The target is an acetyltransferase domain-containing protein, or possibly one domain of it: MKEEFIYHKADDHTSIMTSNGEGICHVAIDKIEKSCAYIYDVSVEEKHRRKGYGNKLIEEAENVARNLGANVVSLLAEKDKFTVDWYKRKGYKPLFSDEKYITLYKNI

The starting binder is a nanobody, numbered sequentially along its chain: QVQLQESGGGLVQAGGSLRLSCAVSGITISTSYMYWYRQAPGKQRELVAIIDGLGTTKYADSAKGRFTISRDNTKNTVYLQMDNLKPEDTAVYYCNAQRVLSQYWGQGTQVTVSS

A model of the two together, with the target as the first chain:
Amino acid sequence: MKEEFIYHKADDHTSIMTSNGEGICHVAIDKIEKSCAYIYDVSVEEKHRRKGYGNKLIEEAENVARNLGANVVSLLAEKDKFTVDWYKRKGYKPLFSDEKYITLYKNI
Amino acid sequence: QVQLQESGGGLVQAGGSLRLSCAVSGITISTSYMYWYRQAPGKQRELVAIIDGLGTTKYADSAKGRFTISRDNTKNTVYLQMDNLKPEDTAVYYCNAQRVLSQYWGQGTQVTVSS
């Protein structure tokens, strides 16, 4: 599996796309706490059940966040056992949840 | 100090509409996950809608097609437009902000839908 990334840097976020167009996510630094970042719109949730593109995309999002000065990231995921277990294996921990969604974070 | 203040609740006839507002101070909503929850008497609080920092929205099944979450970053305010209201929508509606490692709640606003 070959992963090259394409980046689009906007004023308030950086978009990360796999070169084959099958994965995307966005990274934003918190406006007040600059050591904290969000990973948004992770198509990884839909793709981590496939071919491993999710692993590379999440790792690159973490790298982008780290290079922007963050030492913690958070994201919103569907609250199903497969998705949650996948993130936990990547070092994410639960924060908040409701009946459909869970917020997860990782010190990076 | 972070504060979330809901408004726009009230009594409305079935089939009617209401627009809830959540005015936020102490944090910037443009990067936070913003939520609407509701709690009817004798029931657990349940998700209604989410909007993230890029404007992507998610809805509970009960809200899809009838409710719309939106935001105005210049007013630091989140909205819930509720259309075609039903008596089962009667609840206290709460605004919630989740900012990386923290969450914040409003006091709630009552919505009552009469038949």
């Amino acid at each position: 599996m070959k992963e090259e990334f394409i980046y689009h840097k906007a004023d308030d976020h950086t978009s990360i796309m796999t070169s084959n167009g099958e994965g995307i996510c966005h990274v934003a630094i918190d406006k007040i706490e600059k050591s904290c970042a969000y990973i948004y719109d992770v198509s990884v949730e839909e793709k981590h059940r496939r071919k491993g593109y999710g692993n590379k995309l999440i790792e690159e999002a973490e790298n982008v966040a780290r290079n922007l000065g963050a030492n913690v990231v958070s994201l919103l995921a569907e609250k199903d056992k497969f998705t949650v277990d996948w993130y936990k294996r990547k070092g994410y921990k639960p924060l908040f949840s409701d009946e459909k969604y869970i917020t997860l974070y990782k010190n990076i | 100090q972070v504060q979330l203040q809901e408004s726009g609740g009230g009594l409305v006839q079935a089939g009617g509409s209401l627009r809830l507002s959540c005015a936020v101070s102490g944090i910037t909503i443009s990067t936070s996950y913003m939520y609407w929850y509701r709690q009817a008497p004798g029931k657990q609080r349940e998700l209604v809608a989410i909007i993230d920092g890029l404007g992507t929205t998610k809805y509970a099944d009960s809200a899809k097609g009838r409710f719309t979450i939106s935001r105005d970053n210049t007013k630091n305010t989140v909205y819930l437009q509720m259309d075609n209201l039903k008596p089962e929508d009667t609840a206290v509606y709460y605004c919630n902000a989740q900012r990386v490692l923290s969450q914040y709640w409003g006091q709630g606003t009552q919505v009552t839908v009469s038949s």

The site lies mostly on target strands, which present Y38, Y40, L76, F96 and Y101 to the binder. Target loops add H13 and charged residues, including D30, D41 and D98. All three of the nanobody's binding loops (CDRs) take part, along with some of its framework. Every structure and effect described here comes from computation, not measurement.

The first mutant changes Y to W at position 33, in CDR1. The tyrosine rests against target Y38, Y40 and L76 and hydrogen-bonds to the backbone of L76. Basically, the substitution moves predicted binding nowhere, and the starting design remains the running best. Tryptophan gives up the hydrogen bond but also reaches target S74 and L75, while binder Q98 loses its contacts with target F96 and T103. The gains and losses may cancel.

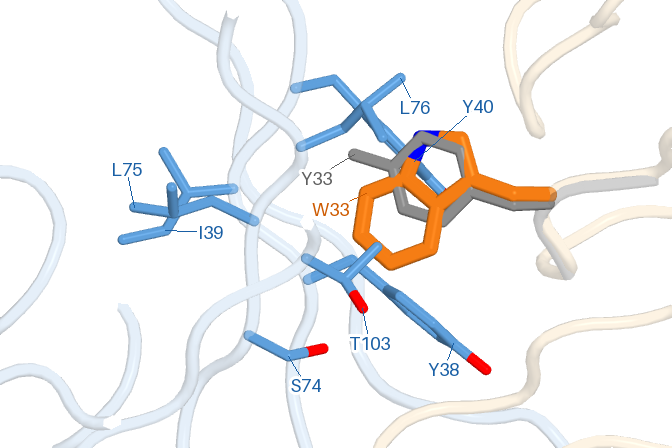
Y to W at position 33 near target Y38, Y40 and L76, with the old side chain gray, the new one orange and target residues blue. Here and below, any dashes link polar atoms that lie close in one sampled model; the description keeps to bonds found in a majority of the models.

The next mutant makes two CDR2 substitutions, D to Y at position 52 and L to P at position 54. The aspartate touches target Y40, and the leucine touches target H13, H26 and Y40. This variant should bind more tightly, by prediction, and it becomes the running best. The tyrosine lies against target Y40, D41 and L76 and hydrogen-bonds to D41, while the proline keeps only Y40. Replacing an acid with a hydrogen-bond donor beside a target acid is a plausible gain, though this mutant cannot divide the credit.

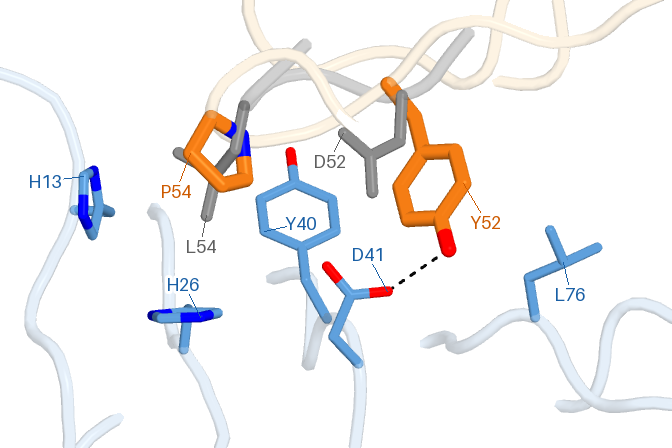
D to Y at position 52 and L to P at position 54, with target H13, H26, Y40, D41 and L76.

Now come Y to H at position 52, P to L at position 54 and V to A at position 100. The tyrosine bonds to target D41, the proline touches target Y40, and the CDR3 valine sits against target C36, Y38 and V72. Predicted affinity stands about level with that of the running best, which is kept. Histidine preserves the bond to D41, and leucine recovers target H13 and H26. Alanine touches target E33 and C36 and bonds through its backbone to Y38, perhaps making up for its smaller surface.

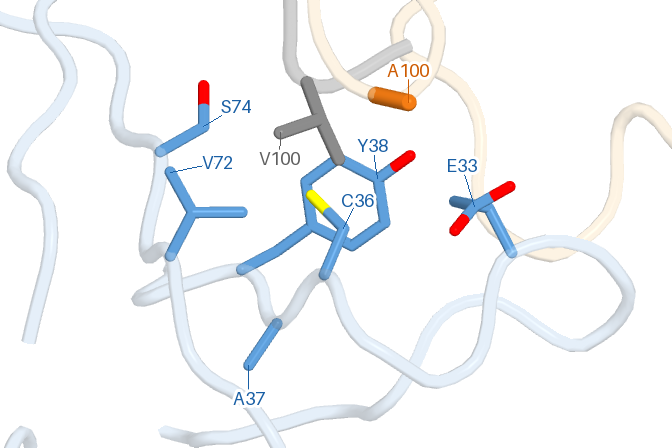
V to A at position 100, with target E33, C36, Y38 and V72.

Another mutant combines T to S at position 31, Y to F at position 33 and G to N at position 53. The threonine touches target K31 and Y38 and makes a backbone hydrogen bond to Y40. The tyrosine bonds to the backbone of target L76, and the glycine only grazes target Y40. For this variant, predicted affinity falls sharply. Serine keeps just a backbone bond, now to target Y38, and phenylalanine keeps the tyrosine's packing without its bond. Asparagine reaches target Y40 and the backbone of D12. Lost threonine packing or an altered CDR2 turn could be responsible, but neither is isolated.

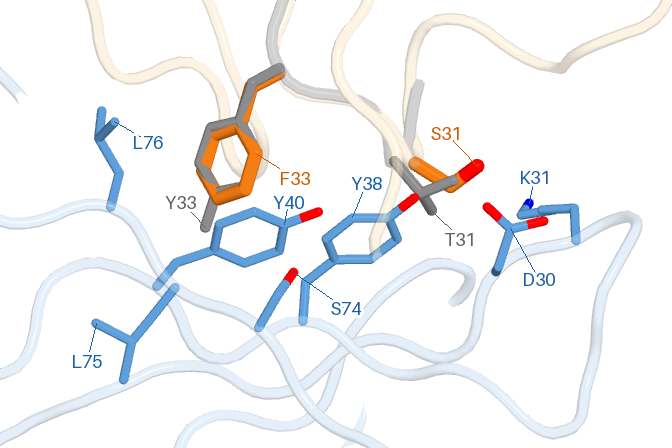
T to S at position 31 and Y to F at position 33, with target K31, Y38, Y40 and L76.

In CDR3, S changes to P at position 102, where the serine only brushes target F96. Once this proline is in the sequence, affinity is expected to be much lower. No reliable binding arrangement emerges. Proline restricts the backbone and removes its amide hydrogen, so it may distort a loop whose neighboring residues do engage the target.

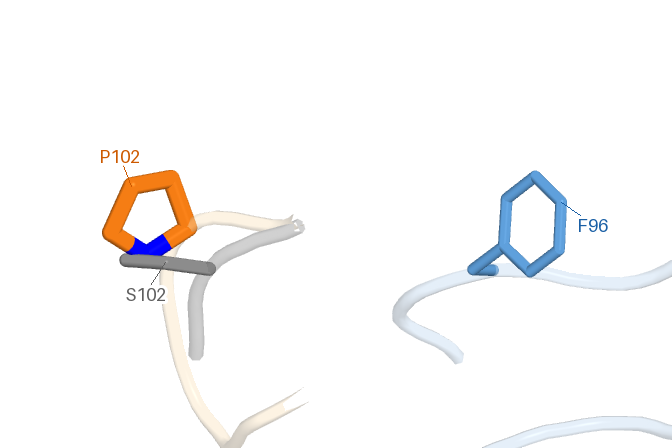
S to P at position 102, with target F96.

Three alanines follow: S to A at position 32, Y to A at position 52 and S to A at position 102. The first serine skims target Y38 and Y40, the second skims target F96, and the tyrosine contacts target Y40, D41 and L76. Basically, predicted binding holds steady, and the running best is unchanged. Alanine at 52 keeps only Y40, but binder Y33 gains a bond to the backbone of target I39, I50 reaches target L76, and P54 reaches target H13. These adjustments may compensate, so the tyrosine appears dispensable in this combination.

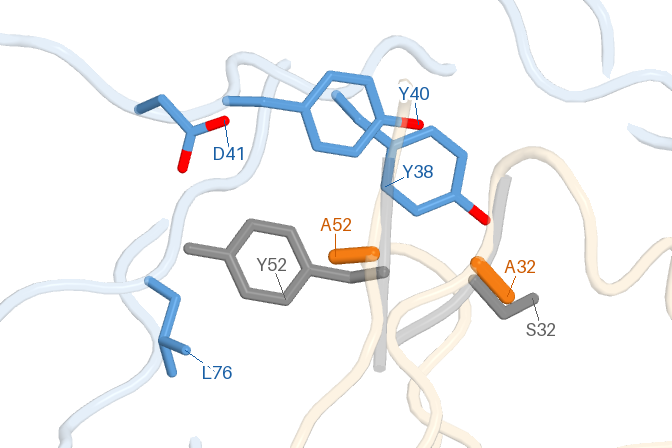
S to A at position 32 and Y to A at position 52, with target Y38, Y40, D41 and L76.

Next is P to F at position 54, replacing a proline that touches target Y40. The model says this variant should bind less tightly than the running best. Phenylalanine adds target H13 and H26, but binder Y52 loses its packing against target D41. The large ring may shift its neighbor, and the added contacts do not appear to pay for that.

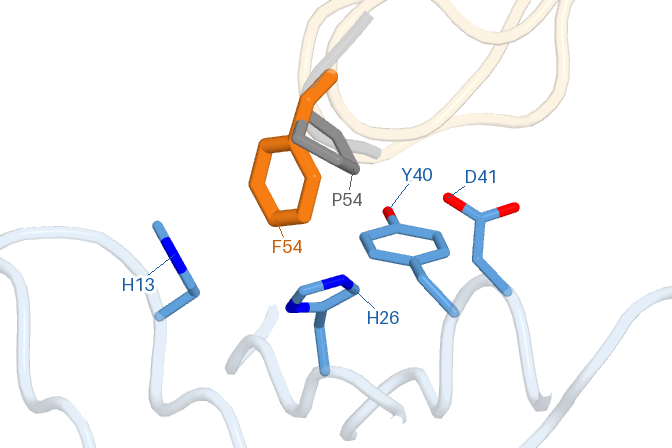
P to F at position 54, with target H13, H26, Y40 and D41.

The following mutant has G to L at position 53, R to K at position 99 and L to R at position 101. The glycine is just within reach of target Y40, the arginine forms salt bridges with target D30 and E33, and the leucine lies against target L95 and Y105. Predicted affinity stands far below that of the running best. The new leucine touches Y40, while lysine keeps the D30 bridge, loses E33 and bonds to target Y38. The new arginine leaves L95 and Y105 for target V72, and binder T31 loses its hold on target Y38 and Y40. Putting a charge in place of a hydrophobic contact is one likely cost among several.

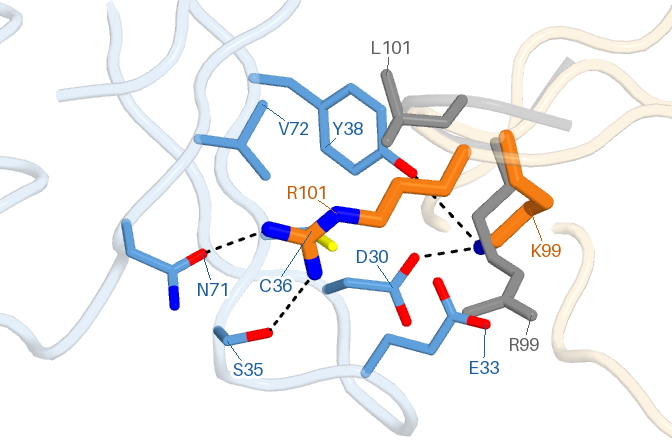
R to K at position 99 and L to R at position 101, with target D30, E33, Y38 and V72.

Then come I to Y at position 27, Y to F at position 52 and G to P at position 53. The isoleucine and glycine have only glancing contact with target I32 and Y40, respectively, while the tyrosine bonds to target D41. For this variant, computed affinity drops steeply. The model cannot place the binder with confidence, so contacts offer no explanation. Phenylalanine lacks the bonding hydroxyl, but alanine's showing at 52 suggests that this alone is not the cause. Exchanging flexible glycine for rigid proline is a stronger suspect.

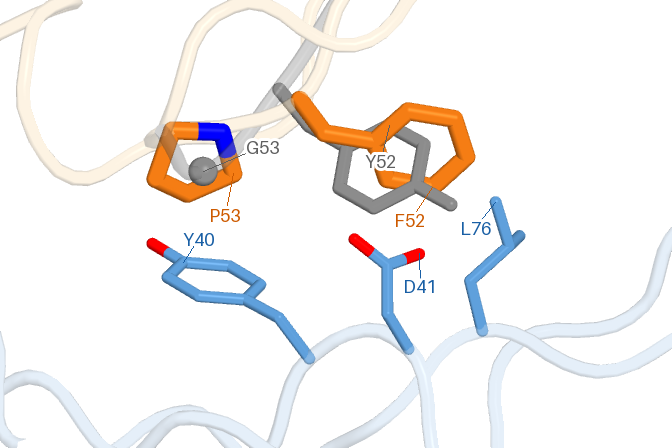
Y to F at position 52 and G to P at position 53, laid onto the earlier design's pose beside target Y40, D41 and L76.

Another mutant pairs Y to V at position 52 with S to G at position 102. The tyrosine spans target Y40, D41 and L76, and the serine lightly touches target F96. Once both are in the sequence, predicted affinity is much lower. Valine retains only Y40, glycine makes no lasting contact, and binder T31 loses its packing on target Y38. Since alanines at both positions are tolerated, the trouble may be valine's branched shape or a CDR3 loosened by glycine.

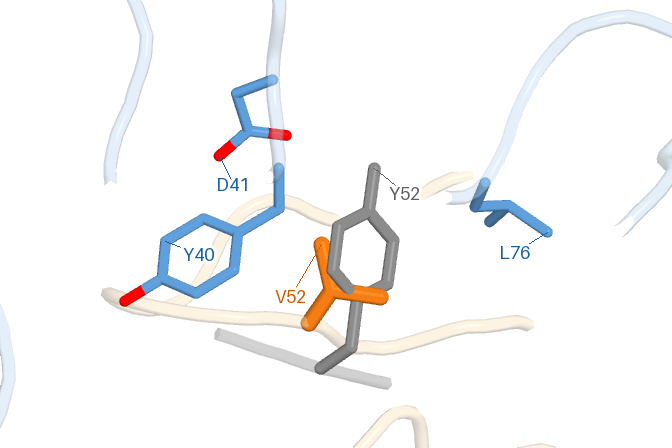
Y to V at position 52, with target Y40, D41 and L76.

Y to V at position 52 appears again, now with P to F at position 54. Both outgoing residues touch target Y40, and the tyrosine also holds target D41 and L76. Basically, the pair pushes predicted binding downward. Valine scarcely reaches D41 and L76, and phenylalanine lies against target H13 and Y40. Phenylalanine is unfavorable even alone, so valine's share is uncertain. The milder loss here hints that the glycine at 102 contributes to the previous result.

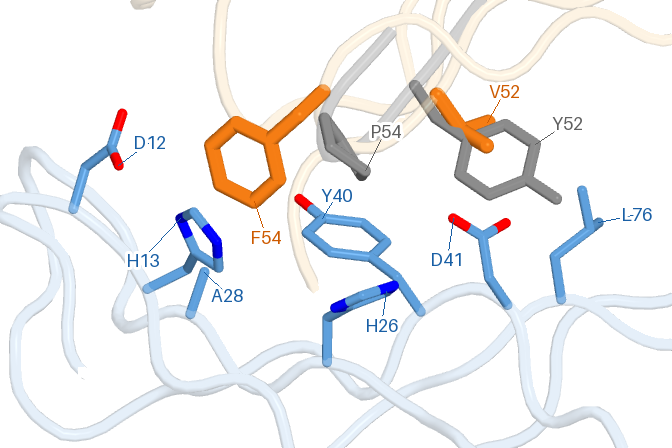
Y to V at position 52 and P to F at position 54, with target H13, Y40, D41 and L76.

At position 59, Y changes to Q. The tyrosine makes only marginal contact with target K100. This variant is predicted to bind about as well as the running best, which stays in place. Glutamine is just as distant from K100, suggesting that this side chain contributes little to the interface.

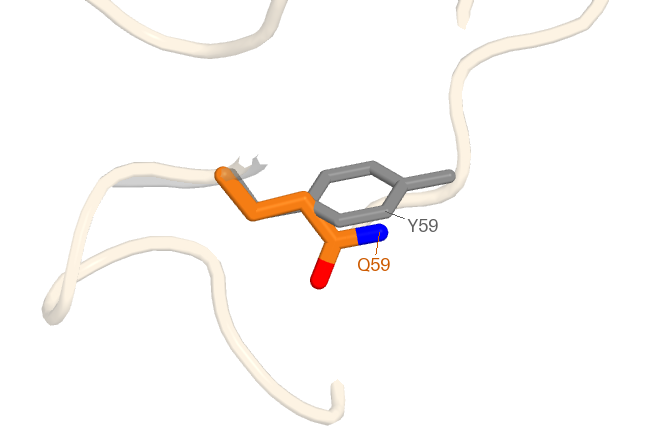
Y to Q at position 59, with no target residue close enough to be drawn.

Next, Y changes to R at position 52, removing the ring that meets target Y40, D41 and L76. Predicted affinity stands far below that of the running best, and no trustworthy complex is found. Arginine might seem a natural partner for D41, but its long, charged side chain may fit poorly beside Y40 and L76. Without a dependable structure, that remains a guess.

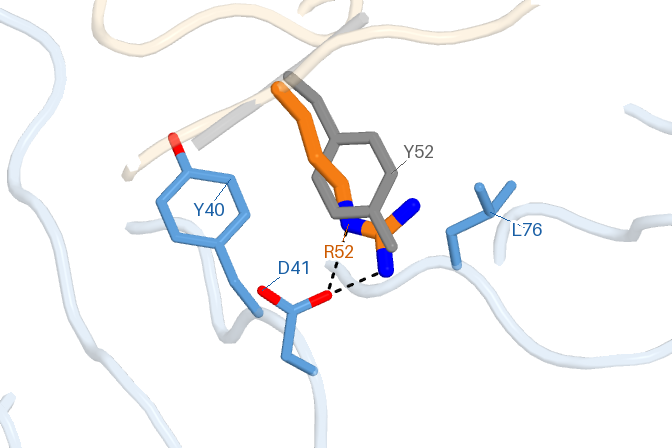
Y to R at position 52, with target Y40, D41 and L76.

The next mutant combines S to G at position 32 with Y to W at both positions 33 and 52. The serine sits at the margin of target Y38 and Y40, and the tyrosines bond to the target's L76 backbone and D41, respectively. For this variant, predicted affinity falls. Tryptophan at 33 spreads onto target S74 and T103, and tryptophan at 52 keeps the tyrosine's contacts. Glycine makes a backbone bond to target Y40, while binder T31 loses its own and binder Q98 loses its bond to target T103. Two bulkier rings may displace their neighbors, although the glycine could also matter.

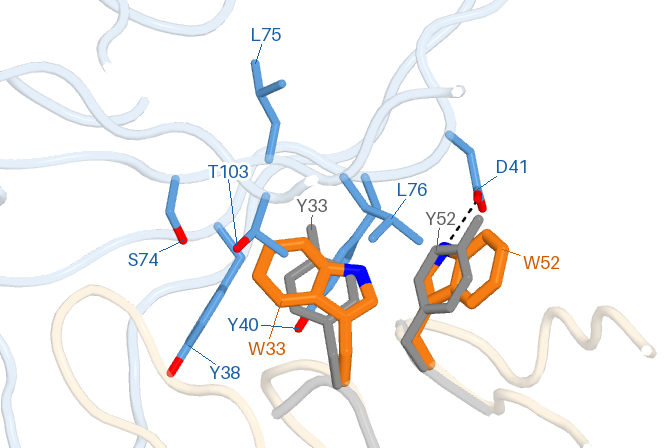
Y to W at positions 33 and 52, with target Y38, Y40, D41, L76 and T103.

Now Y to F at position 33 is made alone. The tyrosine nestles against target Y38, Y40, L75 and L76, with a hydrogen bond to the L76 backbone. Once phenylalanine is in the sequence, predicted affinity is higher, and this becomes the running best. The ring keeps the same neighbors, while binder I50 gains target L76 and P54 gains target H26. This largely nonpolar patch seems to suit a plain ring, perhaps because burying the hydroxyl costs more than its bond returns. The earlier large loss involving this substitution therefore points to the changes at 31 or 53.

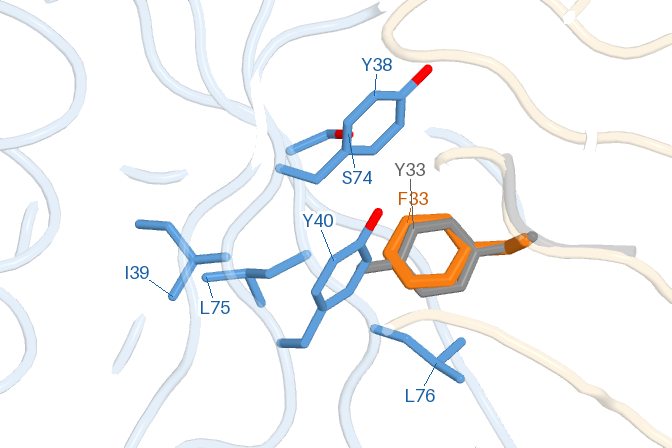
Y to F at position 33, with target Y38, Y40, L75 and L76.

Y to D at position 52 restores the starting residue in place of the tyrosine that touches target Y40, D41 and L76. Basically, this pushes predicted binding downward. Aspartate keeps only the Y40 contact and brings its negative charge close to D41. Repulsion and lost packing probably both contribute, which supports a role for the tyrosine in the earlier CDR2 gain.

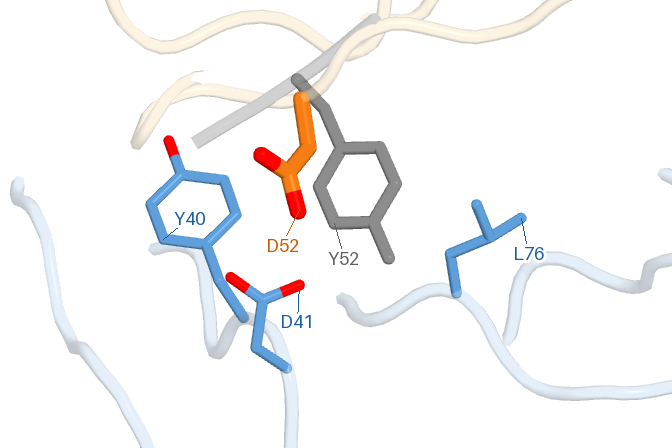
Y to D at position 52, with target Y40, D41 and L76.

Another mutant has P to N at position 54, V to N at position 100 and S to R at position 102. The proline touches target H26 and Y40, the valine touches target C36, Y38 and V72, and the serine grazes target F96. According to the model, this variant should bind far less tightly than the running best. Its placement is too uncertain to show contacts. Polar groups on two nonpolar contact points, plus a bulky charge in CDR3, offer several possible causes that cannot be separated.

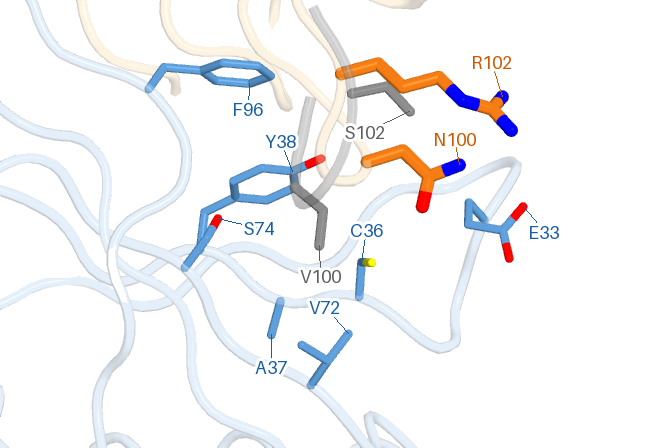
V to N at position 100 and S to R at position 102, with target C36, Y38, V72 and F96.

Next come G to Y at position 26, S to A at position 32 and P to L at position 54. The glycine brushes target I32, the serine brushes target Y38 and Y40, and the proline rests on target H26 and Y40. Predicted affinity stands above that of the running best, so all three are carried forward. Leucine, the starting residue, contacts target H13 and H26, and binder F33 now reaches target T103. The new tyrosine and alanine hardly touch the target. Leucine's fit against the histidines may help, as may a subtle change in CDR1 shape, but the contacts do not settle the credit.

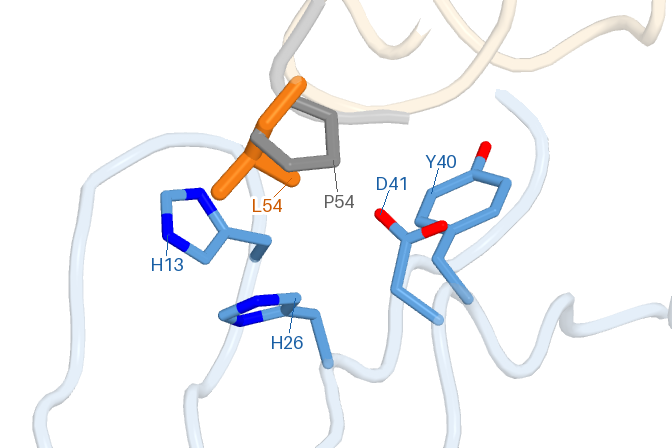
P to L at position 54, with target H13, H26, Y40 and D41.

That mutant is the best design overall and is predicted to bind far better than the start, with a confidently modelled interface. It differs by G to Y at position 26, S to A at position 32, Y to F at position 33 and D to Y at position 52: QVQLQESGGGLVQAGGSLRLSCAVSYITISTAFMYWYRQAPGKQRELVAIIYGLGTTKYADSAKGRFTISRDNTKNTVYLQMDNLKPEDTAVYYCNAQRVLSQYWGQGTQVTVSS

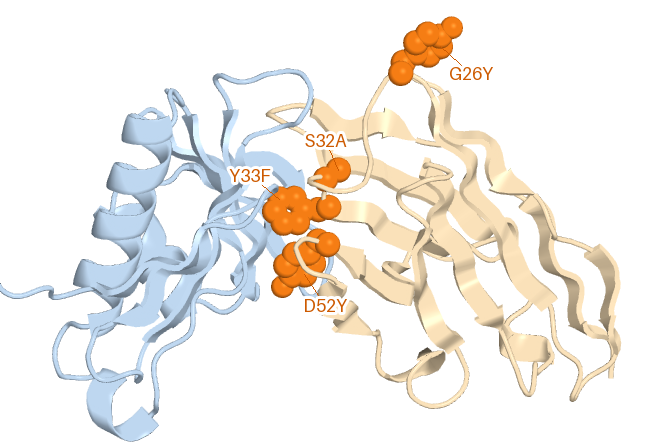
The whole final complex, with the target pale blue, the binder pale orange and side chains that differ from the start as orange spheres.

The predictions favor a binder that covers target Y38, Y40 and L76 with moderately sized rings. Phenylalanine suits binder position 33 better than tyrosine, and tryptophan offers no gain over tyrosine there. At position 52 they favor tyrosine, which packs on this patch and bonds to target D41. Histidine and alanine are tolerated in combinations, but aspartate and especially arginine are to be avoided. At position 54, leucine against target H13 and H26 does well, proline is workable, and phenylalanine is disfavored.

Around that center, the favored design keeps binder T31 against target K31 and Y38, R99 paired with target D30, and nonpolar V100 and L101 against target C36 and the L95 and Y105 patch, respectively. Binder Q98 and Q103 meet target F96, while framework Y37 and L47 hold target D98 and Y101. These roles rest on modelled contacts or combined substitutions, so they are less certain.

The predictions also favor care at positions that hardly touch the target. Position 102 does best with serine or alanine and rejects proline. Every mutant that replaces glycine 53 fares much worse, though always alongside other substitutions, so keeping it is the safer choice.